A binder at this site has to cover the end of a helix and the loop after it, where cysteines and a tyrosine sit among charged side chains. The problem is how to bury the nonpolar parts while giving the polar groups partners or leaving them in water. The target is a ubiquitin family protein from Giardia, possibly one domain of it, and the binder is a nanobody. All structures and outcomes here are computed rather than measured.

Target: MGIWIIATDDNATKAAVNIDPKATVFDLKRELEKHYCCEPEFMVLSYNGYTLENELTLEECRLQTHSQVFVHARLIGV

Starting nanobody: QVQLQESGGGLVQPGGSLRLSCAASGRTSDIYGMSWFRQAPGKEREFVATAYESGGRTFYADSVQGRFTVSRDNAKNTVYLQMNSLKPEDTAVYYCAIVDYNRRSFTYDYWGQGTQVTVSS

The predicted pose of the binder on its target:
């Protein structure tokens, strides 16, 4: 049983993923990799204006079902 | 504008193998990721695998991990999907898709028209 997280990128493309709230932010990035072609190391997630740190759990970040997370990529490529 | 053309689909028996190809042509700027998706009748399209530009980095859906191998030939702007140990549940239309470095979005910019894979006795 997990929580449903709604991800939205800069083009307003949405993805919904179900994930264990005891999983880490990095684990969430790995689930979002199925929807966004972005390696987790370049993926930046924010929630309520704060950048989510990879090592924290989703419940430590206070994410709940239907929490909306914004997905942004670091400018790393050419 | 980029065009994607898949090939290599067909009918195969359970346990068999197929190799899909997808060639990108047209405006072929730097391609960050080349991916495969599939859609079975009555189901939503699902992610299969990605090959990133960084050579050797790949990512797979759990359902195909260990059976499918994605690779790309950057000189030809072509992605391949080697499918081994095929099962009837792998039956689907397989689509390739790409993400271009020139966009800020990580959603797939271009899609192929698909190639049918049927796994049946």
């Amino acid at each position: 049983m997990g929580i449903w997280i709604i991800a939205t990128d800069d083009n307003a493309t949405k993805a919904a993923v179900n994930i264990d709230p005891k999983a880490t932010v990095f684990d969430l990035k790995r689930e979002l990799e199925k929807h966004y072609c972005c390696e987790p190391e370049f993926m930046v997630l924010s929630y309520n204006g704060y950048t989510l740190e990879n090592e924290l759990t989703l419940e430590e970040c206070r994410l709940q079902t239907h929490s909306q997370v914004f997905v942004h990529a670091r400018l790393i490529g050419v | 504008q980029v065009q994607l053309q898949e090939s290599g689909g067909g009918l195969v028996q359970p346990g068999g193998s197929l190799r899909l190809s997808c060639a990108a042509s047209g405006r072929t700027s730097d391609i960050y990721g080349m991916s495969w998706f599939r859609q079975a009748p009555g189901k939503e399209r699902e992610f299969v695998a990605t090959a990133y530009e960084s050579g050797g980095r790949t990512f797979y859906a759990d359902s195909v991990q260990g059976r499918f191998t994605v690779s790309r030939d950057n000189a030809k702007n072509t992605v391949y999907l080697q499918m081994n140990s095929l099962k009837p549940e792998d039956t689907a239309v397989y689509y390739c898709a790409i993400v271009d470095y020139n966009r800020r979005s990580f959603t797939y910019d271009y899609w192929g028209q698909g190639t049918q894979v049927t796994v049946s006795s």

Numbering is sequential along each chain, with no antibody scheme. Every replacement is in the nanobody, and each mutant is built on and compared with the best design so far.

The first mutant combines Ser54 to Val in CDR2 with Arg104 to Gly in CDR3, and predicted binding drops. The serine grazed target Glu39, and the arginine grazed Asp10, Ala73 and Leu75. Neither new residue keeps a steady contact, and hydrogen bonds from binder Tyr32 to the target's Glu39 backbone and from binder Ser105 to target Asp9 disappear. Either replacement could be responsible.

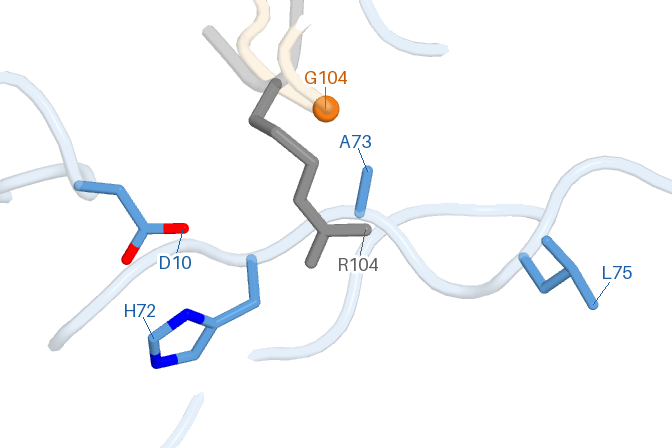
Arg104 to Gly near target Asp10, His72, Ala73 and Leu75, with the old side chain gray, the new one orange and the target's residues blue. These views use one predicted model apiece and draw its polar contacts as dashes; the text follows the consensus of the predictions, so the two can differ.

After Tyr52 to Val with Tyr101 to Trp, the modelled interface is far less stable, with no reliable pose. Tyr52 in CDR2 hydrogen-bonded to target Glu33 and lay against Cys37, Cys38 and Glu39, whereas Tyr101 in CDR3 only brushed Gly77. Valine lacks both the reach and the hydroxyl, so I suspect position 52, though the pair cannot prove it.

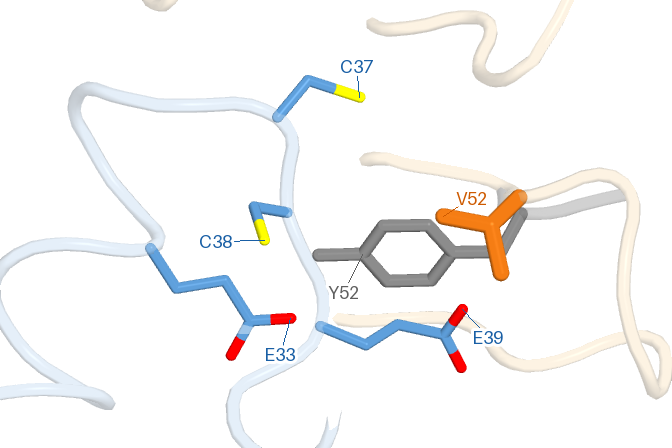
Tyr52 to Val, overlaid on the earlier pose, with target Glu33, Cys37, Cys38 and Glu39.

For Tyr101 to Leu alone, the predicted binding outlook is neutral. Leucine skims target Ile76 and Gly77, so one marginal contact gives way to another.

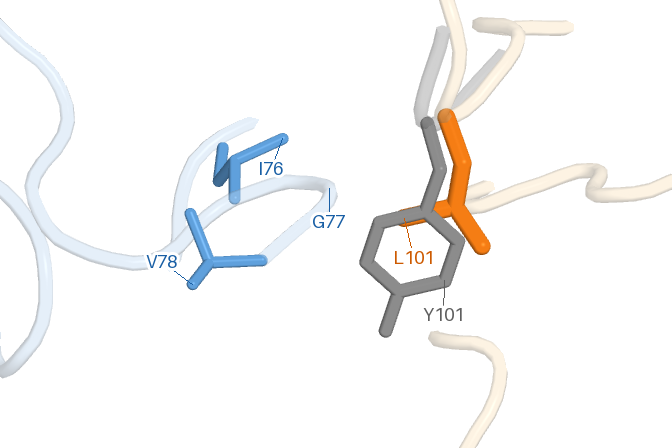
Tyr101 to Leu beside target Ile76, Gly77 and Val78.

Once Gly33 to Tyr and Phe106 to Met are made, the predicted interaction is badly undermined, and no convincing complex forms. Gly33 in CDR1 just reached target Cys37. Phe106 in CDR3 rested on target Tyr36, Cys37, Cys38 and Ala73, with a backbone hydrogen bond to Cys37. Crowding at 33 and altered packing at 106 are both possible causes.

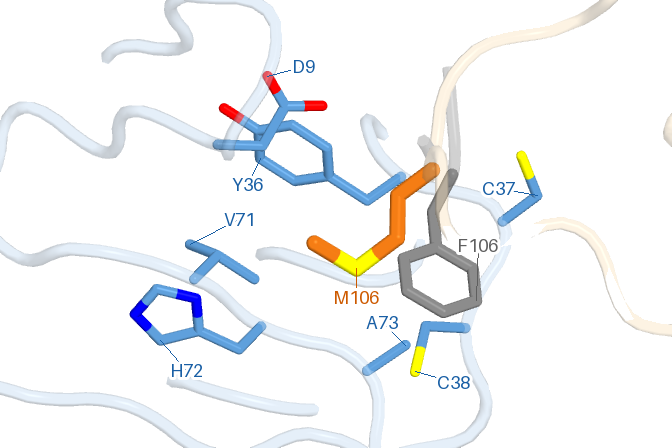
Phe106 to Met among target Asp9, Tyr36, Cys37, Cys38, Val71, His72 and Ala73.

When Tyr32 to Asp is introduced in CDR1, predicted binding is greatly weakened, leaving no dependable pose. The tyrosine covered target Cys37, Cys38 and Glu39, hydrogen-bonding to that glutamate's side chain and backbone. Aspartate gives up the ring and probably puts a negative charge beside another.

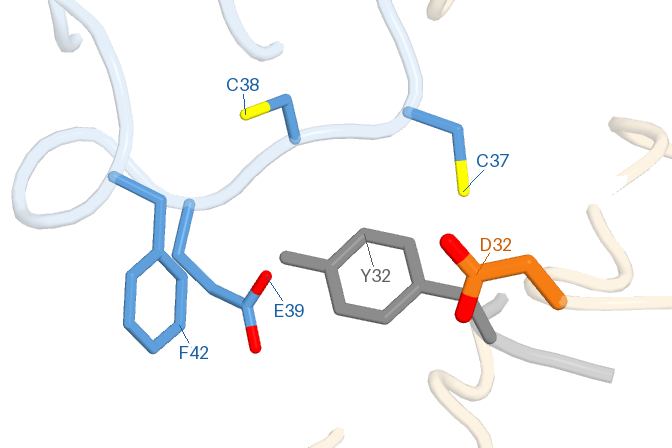
Tyr32 to Asp with target Cys37, Cys38, Glu39 and Phe42.

With Tyr108 to Trp in CDR3, computed target engagement improves. Tyrosine met only target Cys37, while the larger indole also reaches His35 and Tyr36, plausibly burying more of the helix end. Binder Phe106 gains contact with target Asp9 and Val71, although binder Ser105 loses its hydrogen bond to Asp9. Trp108 is carried forward.

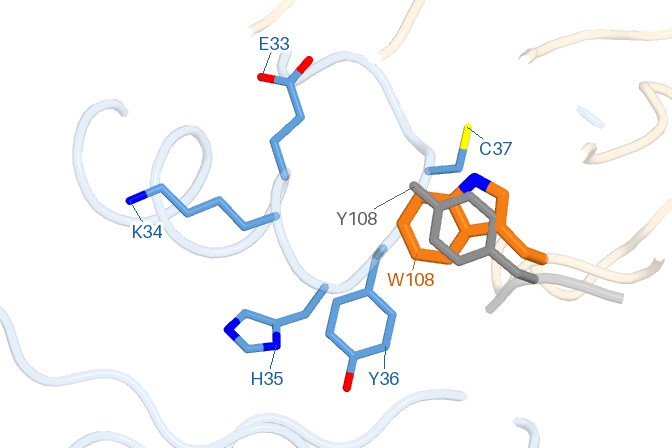
Tyr108 to Trp beside target Glu33, Lys34, His35, Tyr36 and Cys37.

Next, Gly33 to Phe sharply lowers predicted binding, and the complex has no credible pose. With the glycine already close to target Cys37, there is probably no room for a ring. That could also account for the earlier mutant carrying Tyr33.

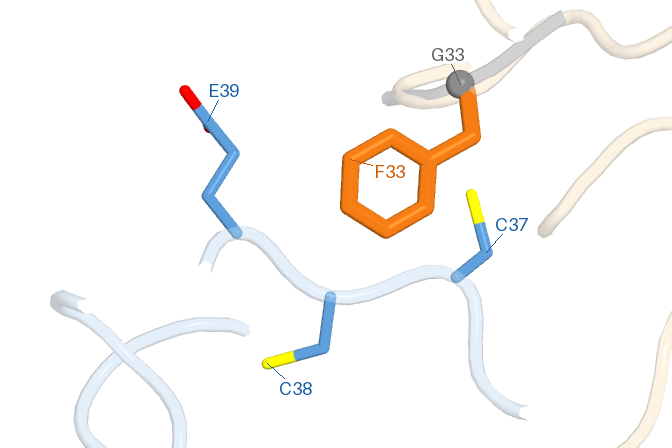
Gly33 to Phe, overlaid on the earlier pose, with target Cys37, Cys38 and Glu39.

The modelled interface after Arg104 to Lys is about as stable as before. Arginine only brushed target Asp10, and lysine keeps the charge without a lasting contact, so the guanidinium group seems dispensable.

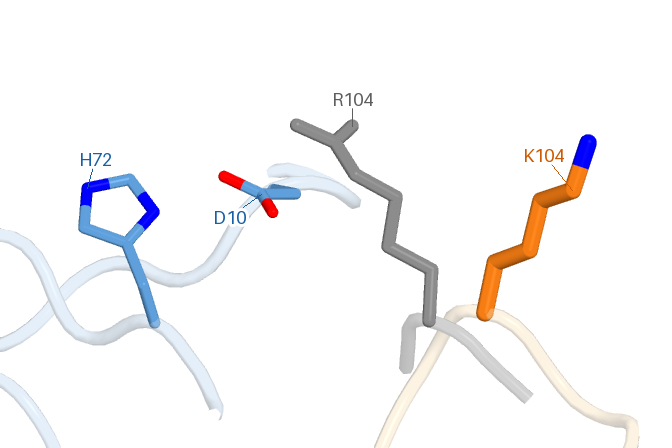
Arg104 to Lys near target Asp10 and His72.

For Phe59 to Arg in CDR2, the predicted outlook is negative. The ring lay against Glu33 and Lys34 on the target helix. Arginine forms a salt bridge with Glu33 and touches Arg30, but leaves Lys34. An exposed salt bridge often gains little, and the nearby positive side chains may offset this one.

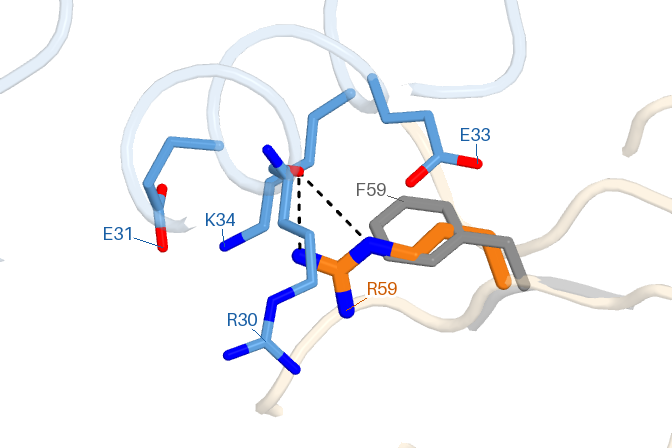
Phe59 to Arg facing target Arg30, Glu31, Glu33 and Lys34.

Once Tyr32 to Asn and Phe106 to Val are made, the computed interaction is undermined. Asparagine merely grazes target Cys37, giving up the tyrosine's hydrogen bonds to Glu39 and its packing, which had extended to Ile76. Valine keeps the backbone bond to target Cys37 but falls short of Val71 and His72. Both shrink the contact surface, and their shares cannot be separated.

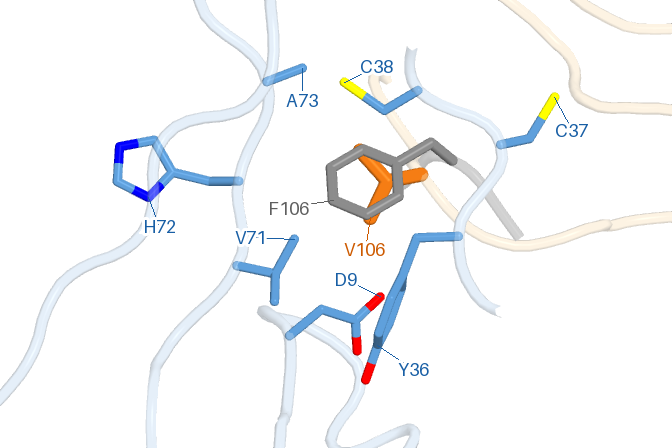
Phe106 to Val among target Asp9, Tyr36, Cys37, Cys38, Val71, His72 and Ala73.

When Tyr52 to Arg is introduced, predicted binding is severely weakened, with no trustworthy pose. Arginine might seem a natural partner for target Glu33 and Glu39, but the tyrosine also covered Cys37 and Cys38. Together with the valine mutant, this suggests a need for the flat ring and its hydroxyl.

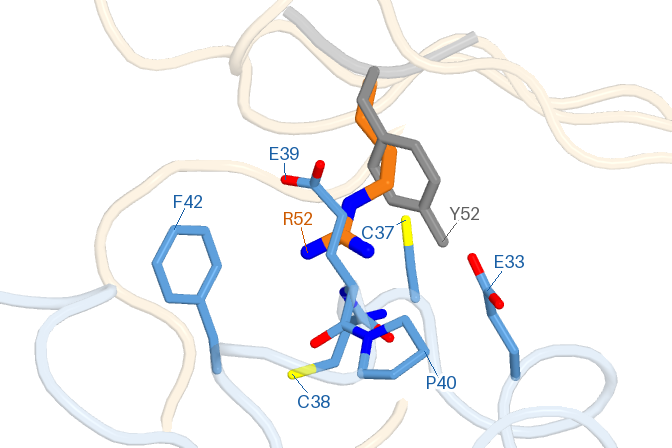
Tyr52 to Arg, overlaid on the earlier pose, with target Glu33, Cys37, Cys38, Glu39, Pro40 and Phe42.

With Tyr101 to Ser, computed engagement improves, and the serine is kept. Tyrosine skimmed target Ile76 and Gly77, serine makes no steady contact, and binder Tyr32 loses its touch on Ile76. The contacts do not explain this gain.

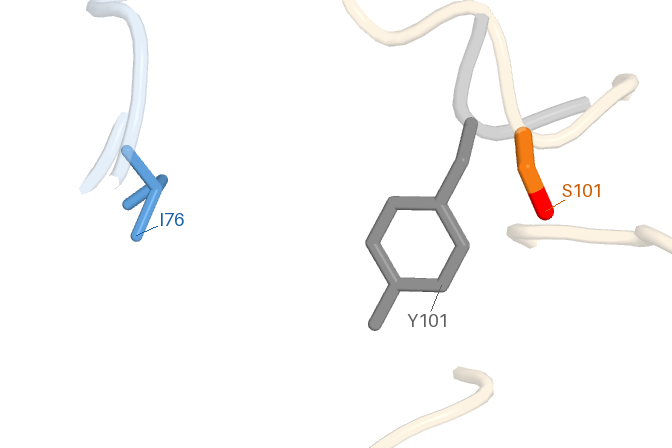
Tyr101 to Ser near target Ile76.

Here Ser35 to Phe in CDR1 lowers predicted binding drastically, and no reliable complex emerges. The serine only just reached target Cys37. As at position 33, a ring probably crowds the interface or disturbs the nanobody's own packing.

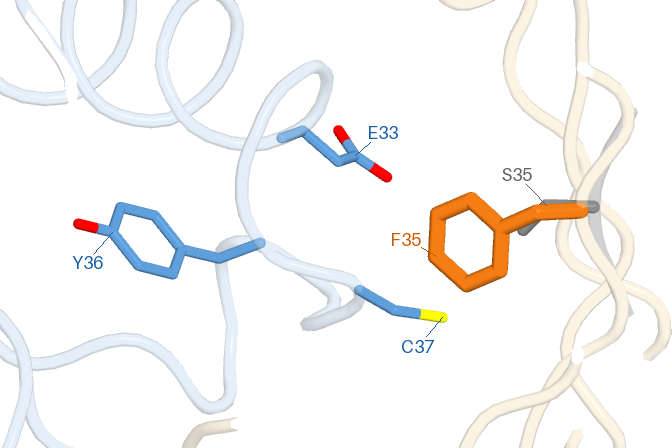
Ser35 to Phe, overlaid on the earlier pose, with target Glu33, Tyr36 and Cys37.

After Thr107 to Ser with Trp108 to Tyr, both in CDR3, the modelled interface is less stable. Serine hydrogen-bonds to target Thr13, which threonine only brushed, but tyrosine retains just Cys37 and gives up His35 and Tyr36. That fits the earlier gain from tryptophan, though the serine's own effect is unknown.

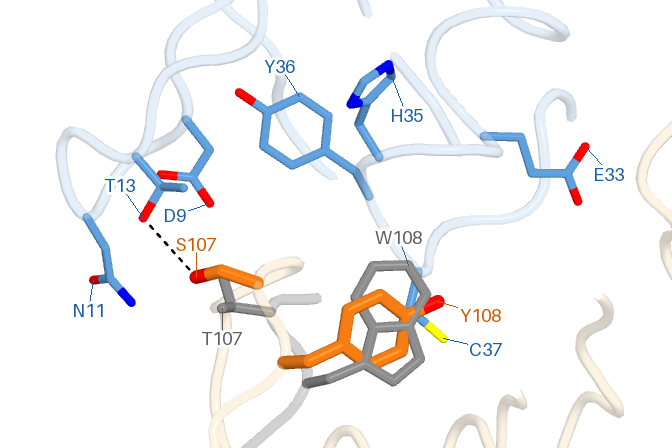
Trp108 to Tyr and Thr107 to Ser, with target Asp9, Asn11, Thr13, Glu33, His35, Tyr36 and Cys37.

For Ser101 to Leu, the predicted outlook is neutral. Leucine settles against target Ile76, where serine had no steady partner, but that contact apparently adds little. Ser101 stays.

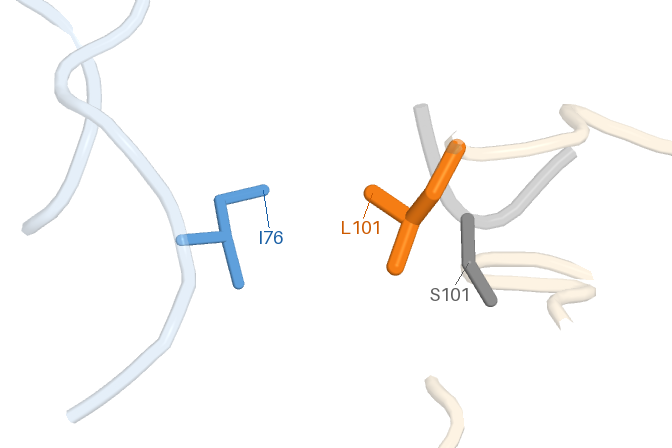
Ser101 to Leu beside target Ile76.

Once Ser101 to Leu is combined with Phe106 to Met, the predicted interaction is strengthened, and both are carried forward. Methionine keeps the backbone bond to target Cys37 and the packing on Tyr36, Cys38 and Ala73, and adds Val71 and His72, which phenylalanine was not reaching in the best design so far. Leucine grazes target Ile76, binder Tyr32 regains contact there, and binder Ser105 loses its hydrogen bond to target Asn11. Since leucine alone was neutral, methionine probably supplies the gain, perhaps because its flexible chain fits this patch more closely.

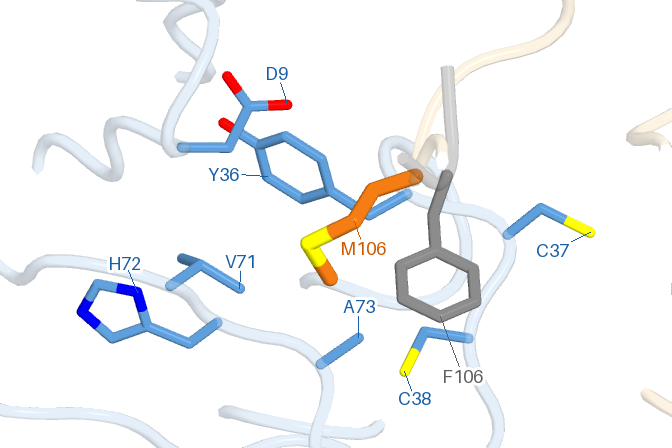
Phe106 to Met with target Asp9, Tyr36, Cys37, Cys38, Val71, His72 and Ala73.

When Phe59 to Pro is introduced, predicted binding is essentially unchanged, and Phe59 stays. Proline touches target Glu33 but not Lys34, which instead forms a salt bridge with binder Asp62. Binder Ser54 gains a hydrogen bond to target Glu39 as binder Arg57 stops packing there, and binder Met106 reaches target Asp9. These shifts may compensate for the missing ring.

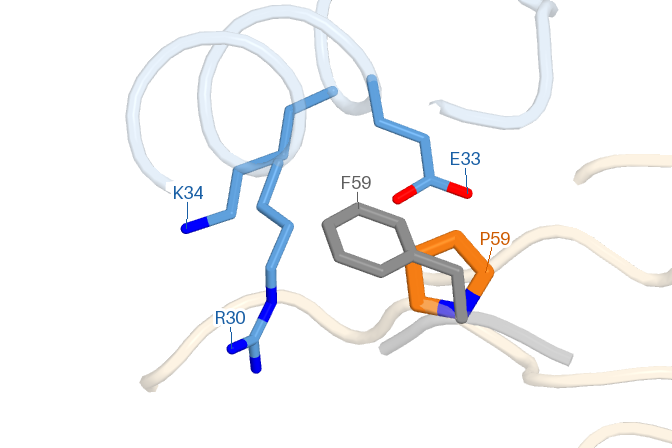
Phe59 to Pro facing target Arg30, Glu33 and Lys34.

The best design overall carries Tyr101 to Leu, Phe106 to Met and Tyr108 to Trp. It is predicted to bind far better than the start, with moderate confidence in the modelled interface.

Final nanobody: QVQLQESGGGLVQPGGSLRLSCAASGRTSDIYGMSWFRQAPGKEREFVATAYESGGRTFYADSVQGRFTVSRDNAKNTVYLQMNSLKPEDTAVYYCAIVDLNRRSMTWDYWGQGTQVTVSS

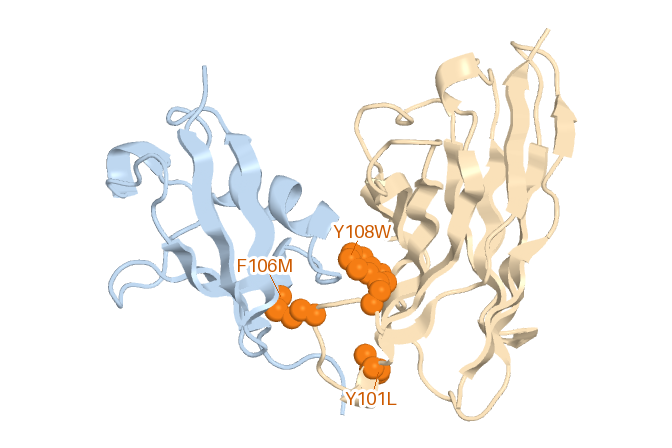
The final complex, with the target pale blue, the binder pale orange and side chains that differ from the start as orange spheres.

The predictions favor a binder that surrounds the target's stretch from Tyr36 to Glu39. Tyrosines at binder positions 32 and 52 cover its cysteines while hydrogen-bonding to Glu39 and Glu33, respectively. Position 106 favors a sizeable, flexible nonpolar side chain reaching toward target Val71 to Ala73, with its backbone bonded to Cys37. Position 108 favors tryptophan spanning target His35 to Cys37. Around these, binder Phe47 rests on target Lys34, binder Val99 meets target Cys37, and binder Arg57 pairs with target Glu39.

There is more freedom at the edges: serine or leucine at binder position 101, arginine or lysine at 104, and phenylalanine or proline at 59. The predictions argue against aromatic bulk at binder positions 33 and 35, and against trading the rings at 32, 52 or 59 for the charged residues tried, even where an opposite charge lies nearby.